# Minibinder against an Anaerolineae MPN domain-containing protein

## The site and the starting binder

A tryptophan stands out on this site. It is the largest side chain in the patch, flanked by a valine and an alanine, with a lysine and a phenylalanine nearby. A second greasy area, built around an isoleucine and a leucine, lies at the end of another target helix and runs into a loop rich in backbone groups. The target is an MPN domain-containing protein from an Anaerolineae bacterium. Every structure and outcome on this page is calculated, not measured in a lab.

Target sequence: MPDLIRVDFQSVISDVRQPKTQGRFVREVEHPIHITAPEIAAEYLMQSIFHPFRDFDQEEMWVLLLNTKNQITHETLIYRGTVNTALVRVAEIFKPAVWLNSPAIIASHNHPSGDPTPSPEDVHITRSIREAGQILGIEVLDHILIGNNVWISLKERGVSGFE

Starting binder, 88 residues: DERRKRREELIKVFREVFKESKKARKDAGFKFDDEEIDKYLELALEILDDSADDDDEELYRLLLKRFLQQILRRIFKRERRRRRRRRR

The two are predicted to dock like this:
């Protein structure tokens, strides 16, 4: 079997040992998921990552890695805690995509309140993520905010440089 | 330390590649936007700084590859614009 998770091979081993570090764990999805619309990515996030809602008492930023066919191939936890530009390092967001040579990502995070309405910081961090993606040649397809069985796509809203 | 040496070597390689590419295109009458190259270098070094538990050599290779691809895309775009201007 080809070694699709080289950059995070040690992260997979560390996951068995329950490491304390964030953003090092990259998990390959069982079957690539073809993303043709933001609701498909949002449904995946709600059902497979941010589920059940009550287990997520902090914000967590997750990144979905996509191939050239716009299929999700991997997912990774980047950061757990308040999502803002002072605490979230953009380099951490893009490192897995560089490692796996992914052409595109979808950023996501939850709101423990259950209300996915973007804060000003959500808009700001999203713009920073898109700018770094443009520099690296990695497409940022969306930033999806997850609440309690509801979601908002910043791309659909036309904000943070998606205009 | 070892991380500082790797960072310095990465900077040296990126700057040498940029210098050689810039020289070749200057001889052909093209110029490059240095600001975007510097932004790439800065972000690449941040990614490498965050790699204490990873194989920095493979990550370095992948960042260099992406850097070269960005330069080649810019050279291709500039060459097409110069051909159009010469025909005017």
């Amino acid at each position: 079997m080809p070694d699709l998770i080289r950059v995070d091979f040690q992260s997979v081993i560390s996951d068995v040992r329950q490491p304390k570090t964030q953003g090092r764990f990259v998990r390959e999805v069982e079957h690539p998921i073809h993303i043709t619309a933001p609701e498909i990515a949002a449904e995946y996030l709600m059902q497979s990552i941010f589920h059940p809602f009550r287990d997520f008492d902090q914000e967590e930023m997750w990144v979905l890695l996509l191939n050239t066919k716009n299929q999700i191939t991997h997912e990774t936890l980047i950061y757990r805690g308040t999502v803002n530009t002072a605490l979230v390092r953009v380099a951490e967001i893009f490192k897995p995509a560089v490692w796996l040579n992914s052409p595109a990502i979808i950023a996501s995070h939850n709101h423990p309140s259950g209300d996915p309405t973007p804060s000003p910081e959500d808009v700001h961090i999203t713009r920073s993520i898109r700018e770094a993606g443009q520099i690296l040649g990695i497409e940022v397809l969306d930033h999806i905010l997850i609440g309690n069985n509801v979601w908002i796509s910043l791309k659909e809203r036309g904000v943070s440089g998606f205009e | 330390d070892e991380r500082r040496k790797r960072r310095e070597e990465l900077i040296k390689v990126f700057r040498e590649v940029f210098k050689e590419s810039k020289k070749a295109r200057k001889d052909a009458g093209f110029k490059f936007d240095d600001e975007e190259i510097d932004k790439y270098l800065e972000l690449a070094l941040e990614i490498l700084d965050d790699s204490a538990d990873d194989d920095d050599e493979e990550l370095y290779r992948l960042l260099l590859k992406r850097f070269l691809q960005q330069i080649l895309r810019r050279i291709f775009k500039r060459e097409r614009r110069r051909r159009r201007r010469r025909r005017r």

The binder reaches the target mainly through its helices 2 and 3. On helix 2, the binder's Tyr40, Leu43 and Ile47 cover the target's Ile135 and Leu136, and Ile47 also reaches Ala91 and Lys95. On helix 3, the binder's Asp55, Glu58, Leu59 and Leu62 touch the target's Trp99, Leu63 sits on Val98, and Arg66 makes polar contacts further along. Each round below changes the best binder so far, called the parent.

## The loop after helix 2, and both its neighbors

Round 1 makes I47R + D50L + Q70Y. In the parent, Ile47 lies against the target's Ala91, Lys95 and Leu136. Asp50, in the loop, uses its own backbone to hydrogen-bond the target's Arg24 and Lys95, while its acidic side chain sits near the target's Glu92. Gln70, on helix 3, only grazes the Ile135 area. For this variant, the predicted binding affinity declines sharply, and the parent stays. The model offers no trustworthy bound structure, so the new contacts are unknown. One likely factor is Arg47, which would bring a positive charge close to the target's Lys95.

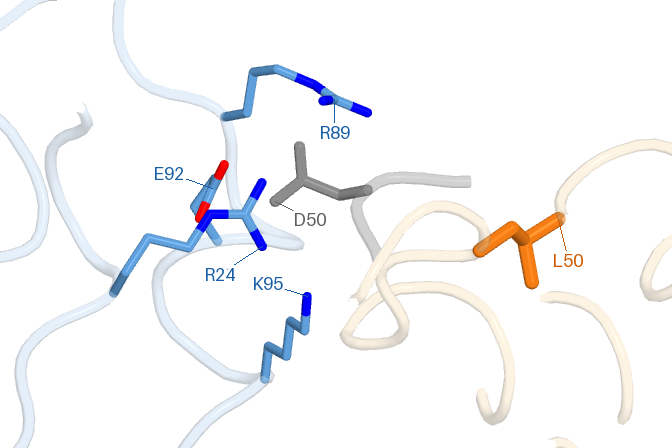
Close-up of D50L laid onto the parent's pose, with the old side chain in gray, the new one in orange and the target's Arg24, Arg89, Glu92 and Lys95 in blue. In every panel, a dashed line is a polar contact in that particular model; some don't hold up in repeat predictions, and the text doesn't count them.

Round 2 makes D54W + L59R + Q70M. The binder's Asp54, at the start of helix 3, has no lasting contact with the target. Leu59 is central to the same helix and touches the target's Lys95, Val98 and Trp99; Gln70 is again marginal. Computationally, the binder carrying these substitutions binds unfavorably compared with the parent, by a plain margin, so the parent is kept. No reliable placement comes out. Arg59 probably hurts, since it swaps a greasy side chain for a charge of the same sign as the target's Lys95.

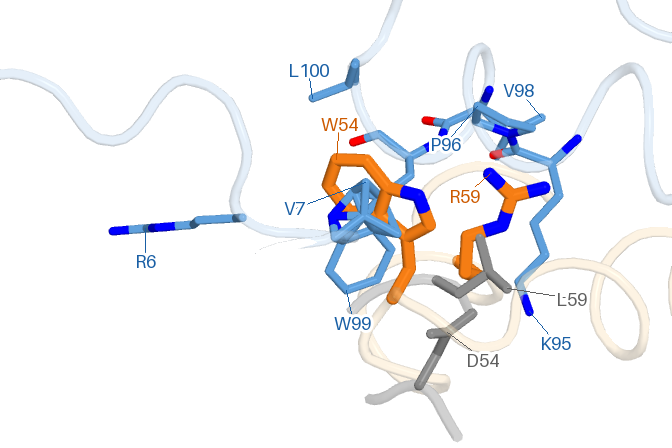
Close-up of L59R and D54W laid onto the parent's pose, near the target's Lys95, Val98 and Trp99.

Round 3 makes L43I + R66Q + Q70R. Leu43, mid-helix 2, fits against the target's Ala132, Ile135 and Leu136. The side chain of Arg66 hydrogen-bonds the target's Asn101 and the backbone of Ser102 and Leu136, and also lies on Ile138. For this combination, the model expects binding to fall a long way, and the parent carries on. The bound arrangement is uncertain. Gln66 is shorter than arginine and uncharged, so it may fail to replace those polar contacts, though the round cannot separate the three changes.

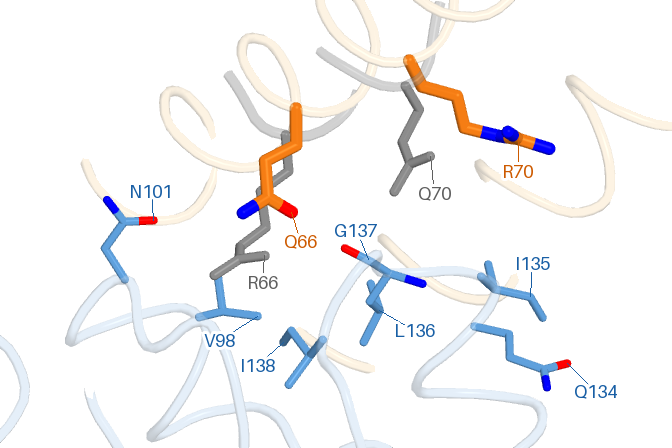
Close-up of R66Q and Q70R laid onto the parent's pose, near the target's Asn101, Gln134, Leu136 and Ile138.

## The greasy face of helix 2

Round 4 makes L43A + I47V + D54T. Leu43 and Ile47 sit one turn apart on the binder's helix 2 and together cover the target's Ala91, Lys95, Ala132, Ile135 and Leu136. Asp54 touches nothing steadily. The predicted binding affinity of this variant declines sharply, leaving the parent in place. There is no dependable model of the complex to inspect. Both helix 2 substitutions trim greasy bulk, Ala43 much more than Val47, which may leave the target's surface poorly covered.

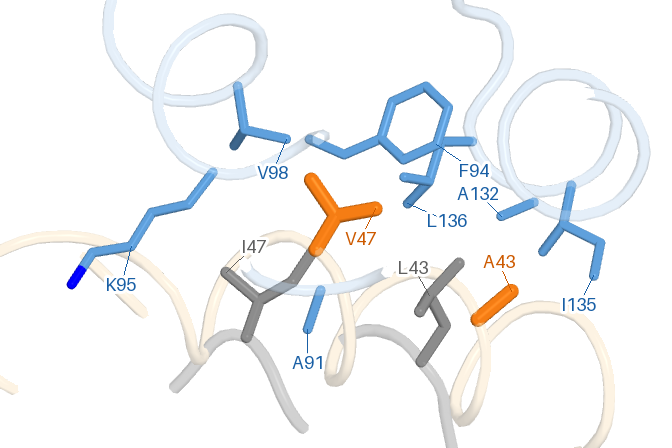
Close-up of I47V and L43A laid onto the parent's pose, near the target's Ala91, Lys95, Ile135 and Leu136.

Round 5 makes L43M + S51Y + L63R. Leu43 has the contacts just described. Ser51, in the loop, lightly brushes the target's Arg24 and Lys95, and Leu63 on helix 3 rests on the target's Val98. Computationally, this binder binds far less favorably than the parent, which remains the reference. The model cannot say where the new side chains go. Arg63 is a plausible culprit, as it sets a charge against a greasy valine; Met43 is still greasy and is harder to blame.

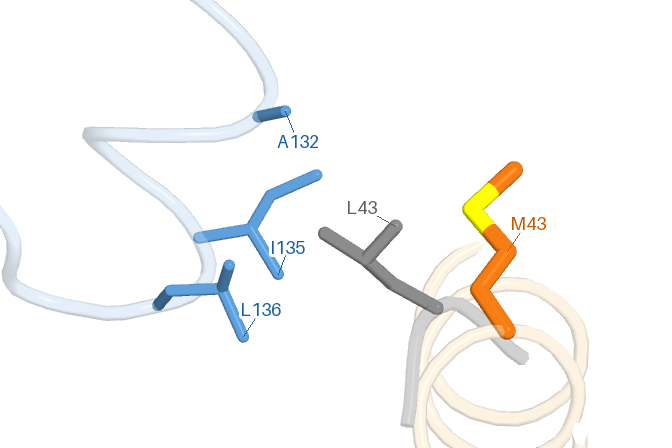
Close-up of L43M laid onto the parent's pose, near the target's Ala132, Ile135 and Leu136.

## Around the target's tryptophan

Round 6 makes D55H + L59R. Both old residues lie against the target's Trp99 from the binder's helix 3, and Leu59 also covers Lys95 and Val98. For D55H + L59R, the model expects binding to fall, plainly but not drastically. The parent does not change. Again no settled pose emerges. As in round 2, Arg59 would put a positive charge near the target's Lys95, which fits the drop; what His55 adds is unclear.

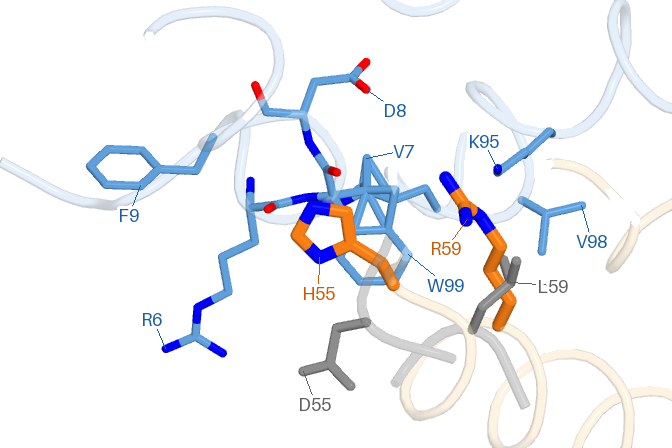
Close-up of L59R and D55H laid onto the parent's pose, near the target's Lys95, Val98 and Trp99.

Round 7 makes D55F + E58W. The binder's Asp55 and Glu58 are two acidic residues that both touch the target's Trp99. Here they become two large aromatics, which could in principle pair well with a tryptophan. The predicted binding affinity declines sharply for this variant, and the parent is retained. The new contacts cannot be read from the model. The added bulk may be too much for the space, but the old contacts alone do not prove it.

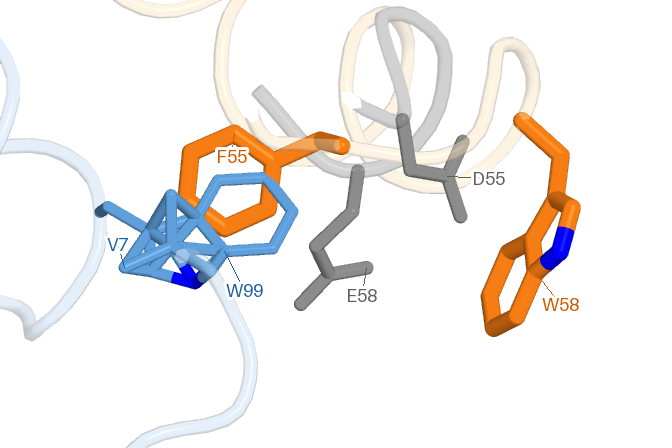
Close-up of E58W and D55F laid onto the parent's pose, near the target's Val7 and Trp99.

## The far end of helix 3

Round 8 makes R66F + Q70L. Arg66 holds the target's Asn101, Ser102 and Leu136 through hydrogen bonds, and Gln70, one turn on, barely meets the target. Computationally, the binder carrying R66F + Q70L binds much less favorably than the parent, so neither change is carried forward. No firm complex is predicted. Phe66 keeps size but cannot hydrogen-bond through its side chain, a likely part of the loss.

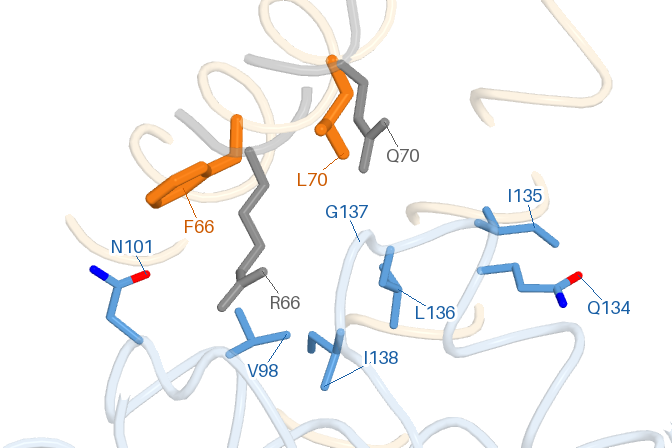
Close-up of R66F and Q70L laid onto the parent's pose, near the target's Asn101, Gln134, Leu136 and Ile138.

Round 9 makes L62Y + R66T. Leu62 touches the target's Val98 and Trp99, and Arg66 has the polar role just described. For L62Y + R66T, the model expects binding to fall steeply; the parent holds its place. The pose is too doubtful to interpret. Thr66 can still hydrogen-bond, but it is much shorter than arginine and carries no charge, which may be why it does not suffice.

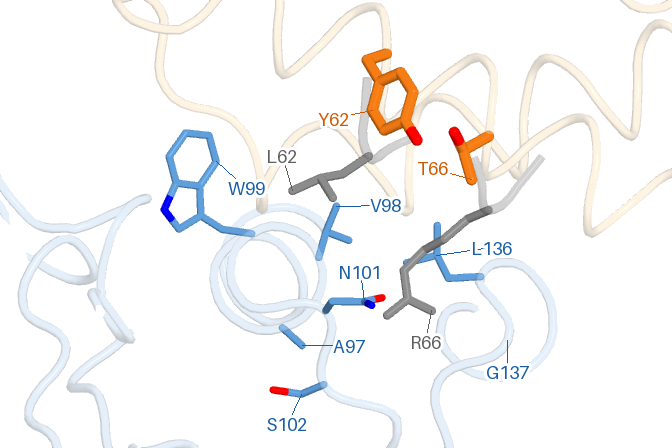
Close-up of R66T and L62Y laid onto the parent's pose, near the target's Trp99, Asn101, Ser102 and Leu136.

## Where helix 2 and helix 3 share the target

Round 10 makes E46A + L59S. Glu46, on the binder's helix 2, makes only faint contact with the target's Arg89 and Ala91. Leu59 covers the target's Lys95, Val98 and Trp99. This variant's predicted binding affinity declines sharply, and the parent survives. Its interface cannot be modelled with confidence. Ser59 is small and polar, so it probably gives up most of leucine's greasy contact.

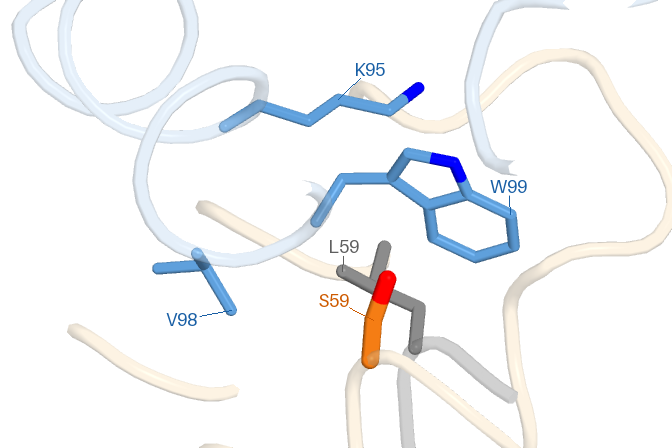
Close-up of L59S laid onto the parent's pose, near the target's Lys95, Val98 and Trp99.

Round 11 makes E46D + L62Y. Glu46 becomes a shorter acid, and Leu62, which lies on the target's Val98 and Trp99, becomes a larger ring with a hydroxyl. Computationally, this binder binds far less favorably than the parent, which stays as it was. The model gives no clear picture of the new side chains. Tyr62 may be too bulky or too polar for this spot, and that reading also suits round 9, although it had company both times.

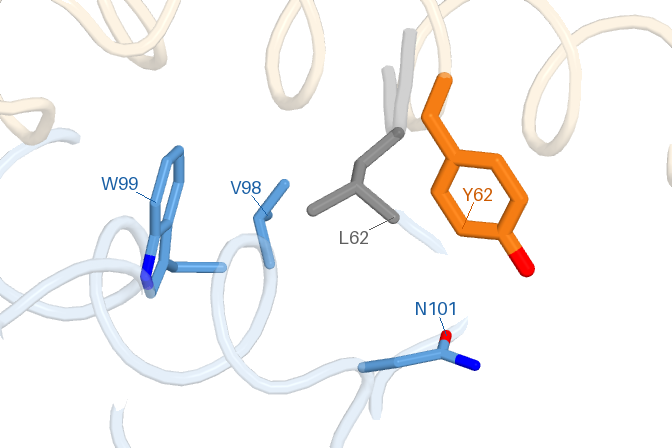
Close-up of L62Y laid onto the parent's pose, near the target's Val98, Trp99 and Asn101.

Round 12 makes S51N + L63I. Ser51 grazes the target's Arg24 and Lys95; Leu63 sits on the target's Val98. Both substitutions are mild on paper. For S51N + L63I, the model nonetheless expects binding to fall far, and the parent stands. No believable pose accompanies the result. The old contacts do not explain so large a drop.

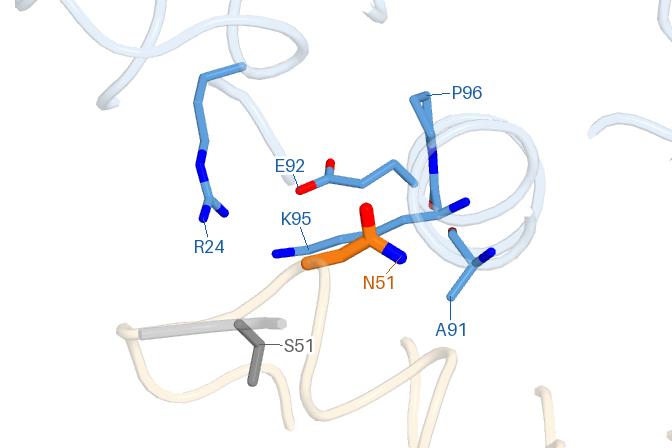
Close-up of S51N laid onto the parent's pose, near the target's Arg24, Glu92 and Lys95.

## Position 47 and its surroundings

Round 13 makes I47M + D55N. Ile47 touches the target's Ala91, Lys95 and Leu136, while Asp55 lies against Trp99. The predicted binding affinity improves by a plain margin for this variant, which becomes the new parent. The binder shifts on the target. Met47 keeps all of isoleucine's contacts and adds the target's Phe94 and Val98, and its backbone now hydrogen-bonds Lys95. Asn55 still touches Trp99, and the binder's Glu46 now rests on Ala91. Methionine's longer greasy chain probably helps it reach more of the surface, but the share due to Asn55 is unknown.

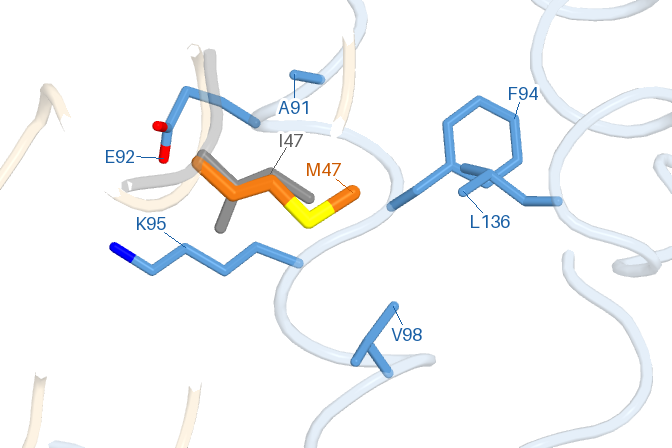
Close-up of I47M with the old binder laid onto the new pose, near the target's Ala91, Phe94, Lys95 and Leu136.

Round 14 makes E20Q + Y40F on this new parent. Glu20, on helix 1, has no steady contact with the target. Tyr40, on helix 2, lies on the target's Ile135 and Leu136. Computationally, the binder carrying E20Q + Y40F binds comparably to the parent, which is kept. The pose moves somewhat, yet Phe40 touches the same two residues and Gln20 still touches none. The aromatic ring, more than its hydroxyl, seems to matter here.

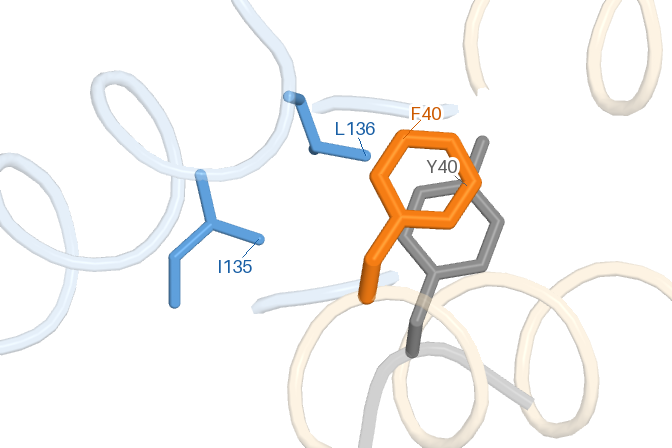
Close-up of Y40F with the old binder laid onto the new pose, near the target's Ile135 and Leu136.

## Along helix 3, from Leu63 to position 70

Round 15 makes L63F + L64A. Leu63 covers the target's Val98; its neighbor Leu64 has no steady contact with the target. For L63F + L64A, the model expects binding to fall a long way, so the parent is unchanged. The complex is not predicted reliably. Phe63 stays greasy but is bulkier, which may crowd the site; losing Leu64 could matter too, in a way the contacts do not show.

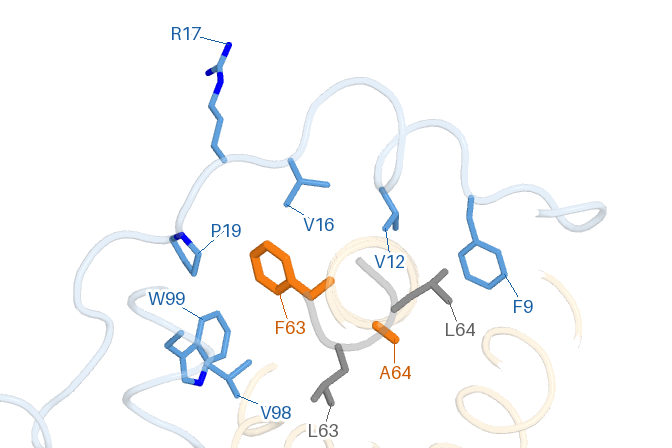
Close-up of L63F and L64A laid onto the parent's pose, near the target's Val16, Val98 and Trp99.

Round 16 makes E36D + K65R + Q70R. Glu36, on helix 2, touches the target's Ile135. Lys65 has no steady contact, and Gln70 grazes Ile135, Leu136 and Gly137. The predicted binding affinity improves by a large margin, and this variant becomes the parent. Its pose shifts too. The side chain of Arg70 now hydrogen-bonds the backbone of the target's Gln134 and Ile135 and lies on Gly137. Asp36 keeps its contact, and Arg65 still has none. Nearby, the binder's Arg66 trades its hydrogen bonds to Asn101 and the Leu136 backbone for ones to the backbone of Ala97 and Ser102. Arg70's new polar contacts are the likeliest source of the gain, though the three substitutions came together.

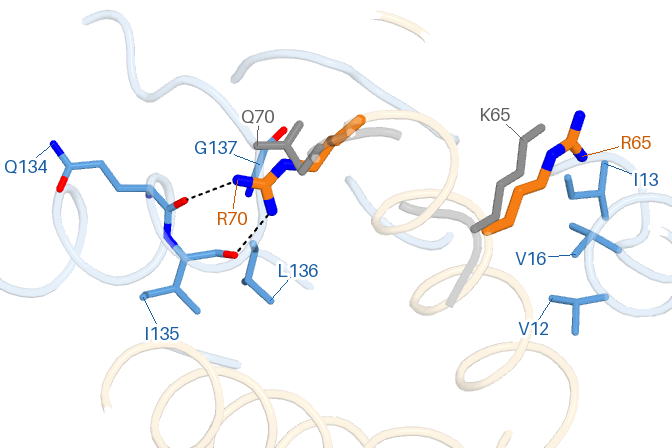
Close-up of Q70R and K65R, near the target's Gln134, Ile135, Leu136 and Gly137.

## The edges and the center of the patch

Round 17 makes F32L + Y40W + R66Y. Phe32, in a loop before helix 2, touches the target's Ile135, and Tyr40 covers Ile135 and Leu136. In the current parent, the side chain of Arg66 hydrogen-bonds the backbone of the target's Ala97, Ser102 and Gly137. Computationally, this binder binds far less favorably than the parent, which stays in place. The new contacts remain unresolved. Tyr66 has a polar group but no positive charge, and it may not stand in for arginine.

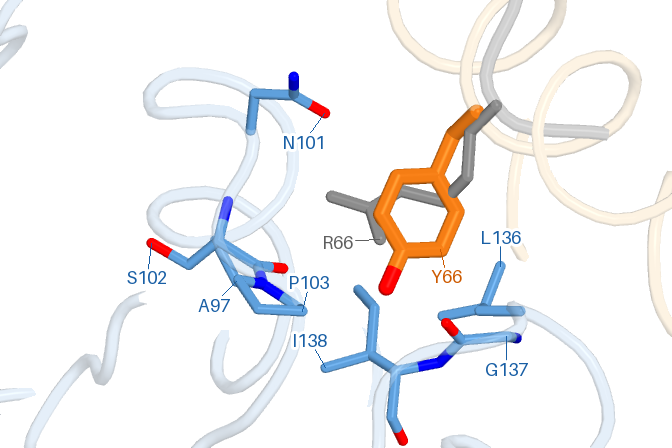
Close-up of R66Y laid onto the parent's pose, near the target's Ala97, Ser102, Gly137 and Ile138.

Round 18 makes E16R + L43A. Glu16, on helix 1, has no steady contact with the target. Leu43 now touches the target's Ala91 as well as Ala132, Ile135 and Leu136. For E16R + L43A, the model expects binding to fall far, and the parent is kept. No trustworthy pose results. Ala43 again removes most of a greasy side chain from a well-covered spot, the probable cause here as in round 4.

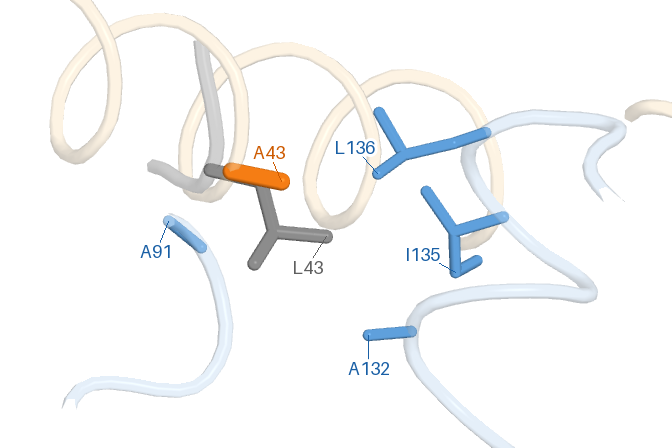
Close-up of L43A laid onto the parent's pose, near the target's Ala91, Ala132, Ile135 and Leu136.

## The best predicted binder

The best binder is the parent from round 16, which carries E36D + I47M + D55N + K65R + Q70R. It is predicted to bind far better than the starting design, and its modelled interface is confident.

Best binder sequence: DERRKRREELIKVFREVFKESKKARKDAGFKFDDEDIDKYLELALEMLDDSADDNDEELYRLLLRRFLQRILRRIFKRERRRRRRRRR

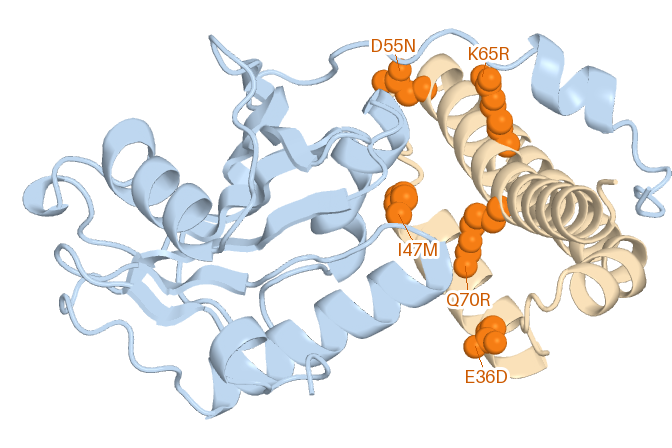
The whole final complex, with the target in pale blue, the binder in pale orange and the side chains that differ from the start as orange spheres.

## What this target wants from a binder

The predictions favor a greasy strip on the binder's helix 2. An aromatic ring at position 40 suits the target's Ile135 and Leu136, with tyrosine and phenylalanine about equal; tryptophan appears only in a losing group. Leucine is the best choice seen at 43, since isoleucine, methionine and alanine all come with losses, though never alone. At 47, methionine is favored over isoleucine, while valine and arginine appear only in weaker variants.

On helix 3, the predictions favor leucine at 59, 62 and 63, facing the target's Lys95, Val98 and Trp99. Arginine or serine at 59, tyrosine at 62, and arginine, isoleucine or phenylalanine at 63 are best avoided, with the caution that each was tested in company. Near Trp99, asparagine at 55 is compatible with a gain, and the bulky pair Phe55 + Trp58 is not supported.

Further along, the target offers backbone groups, and two arginines appear to suit them. Arg66 is worth keeping: glutamine, phenylalanine, threonine and tyrosine all accompany large predicted losses. Arg70 is favored when Leu43 and Arg66 are intact; it also appears in round 3, where both were changed and binding was expected to fall. The broad lesson is to match greasy side chains to the target's greasy center, keep charge away from the spots near Lys95 and Val98, and place arginine where it can reach exposed backbone.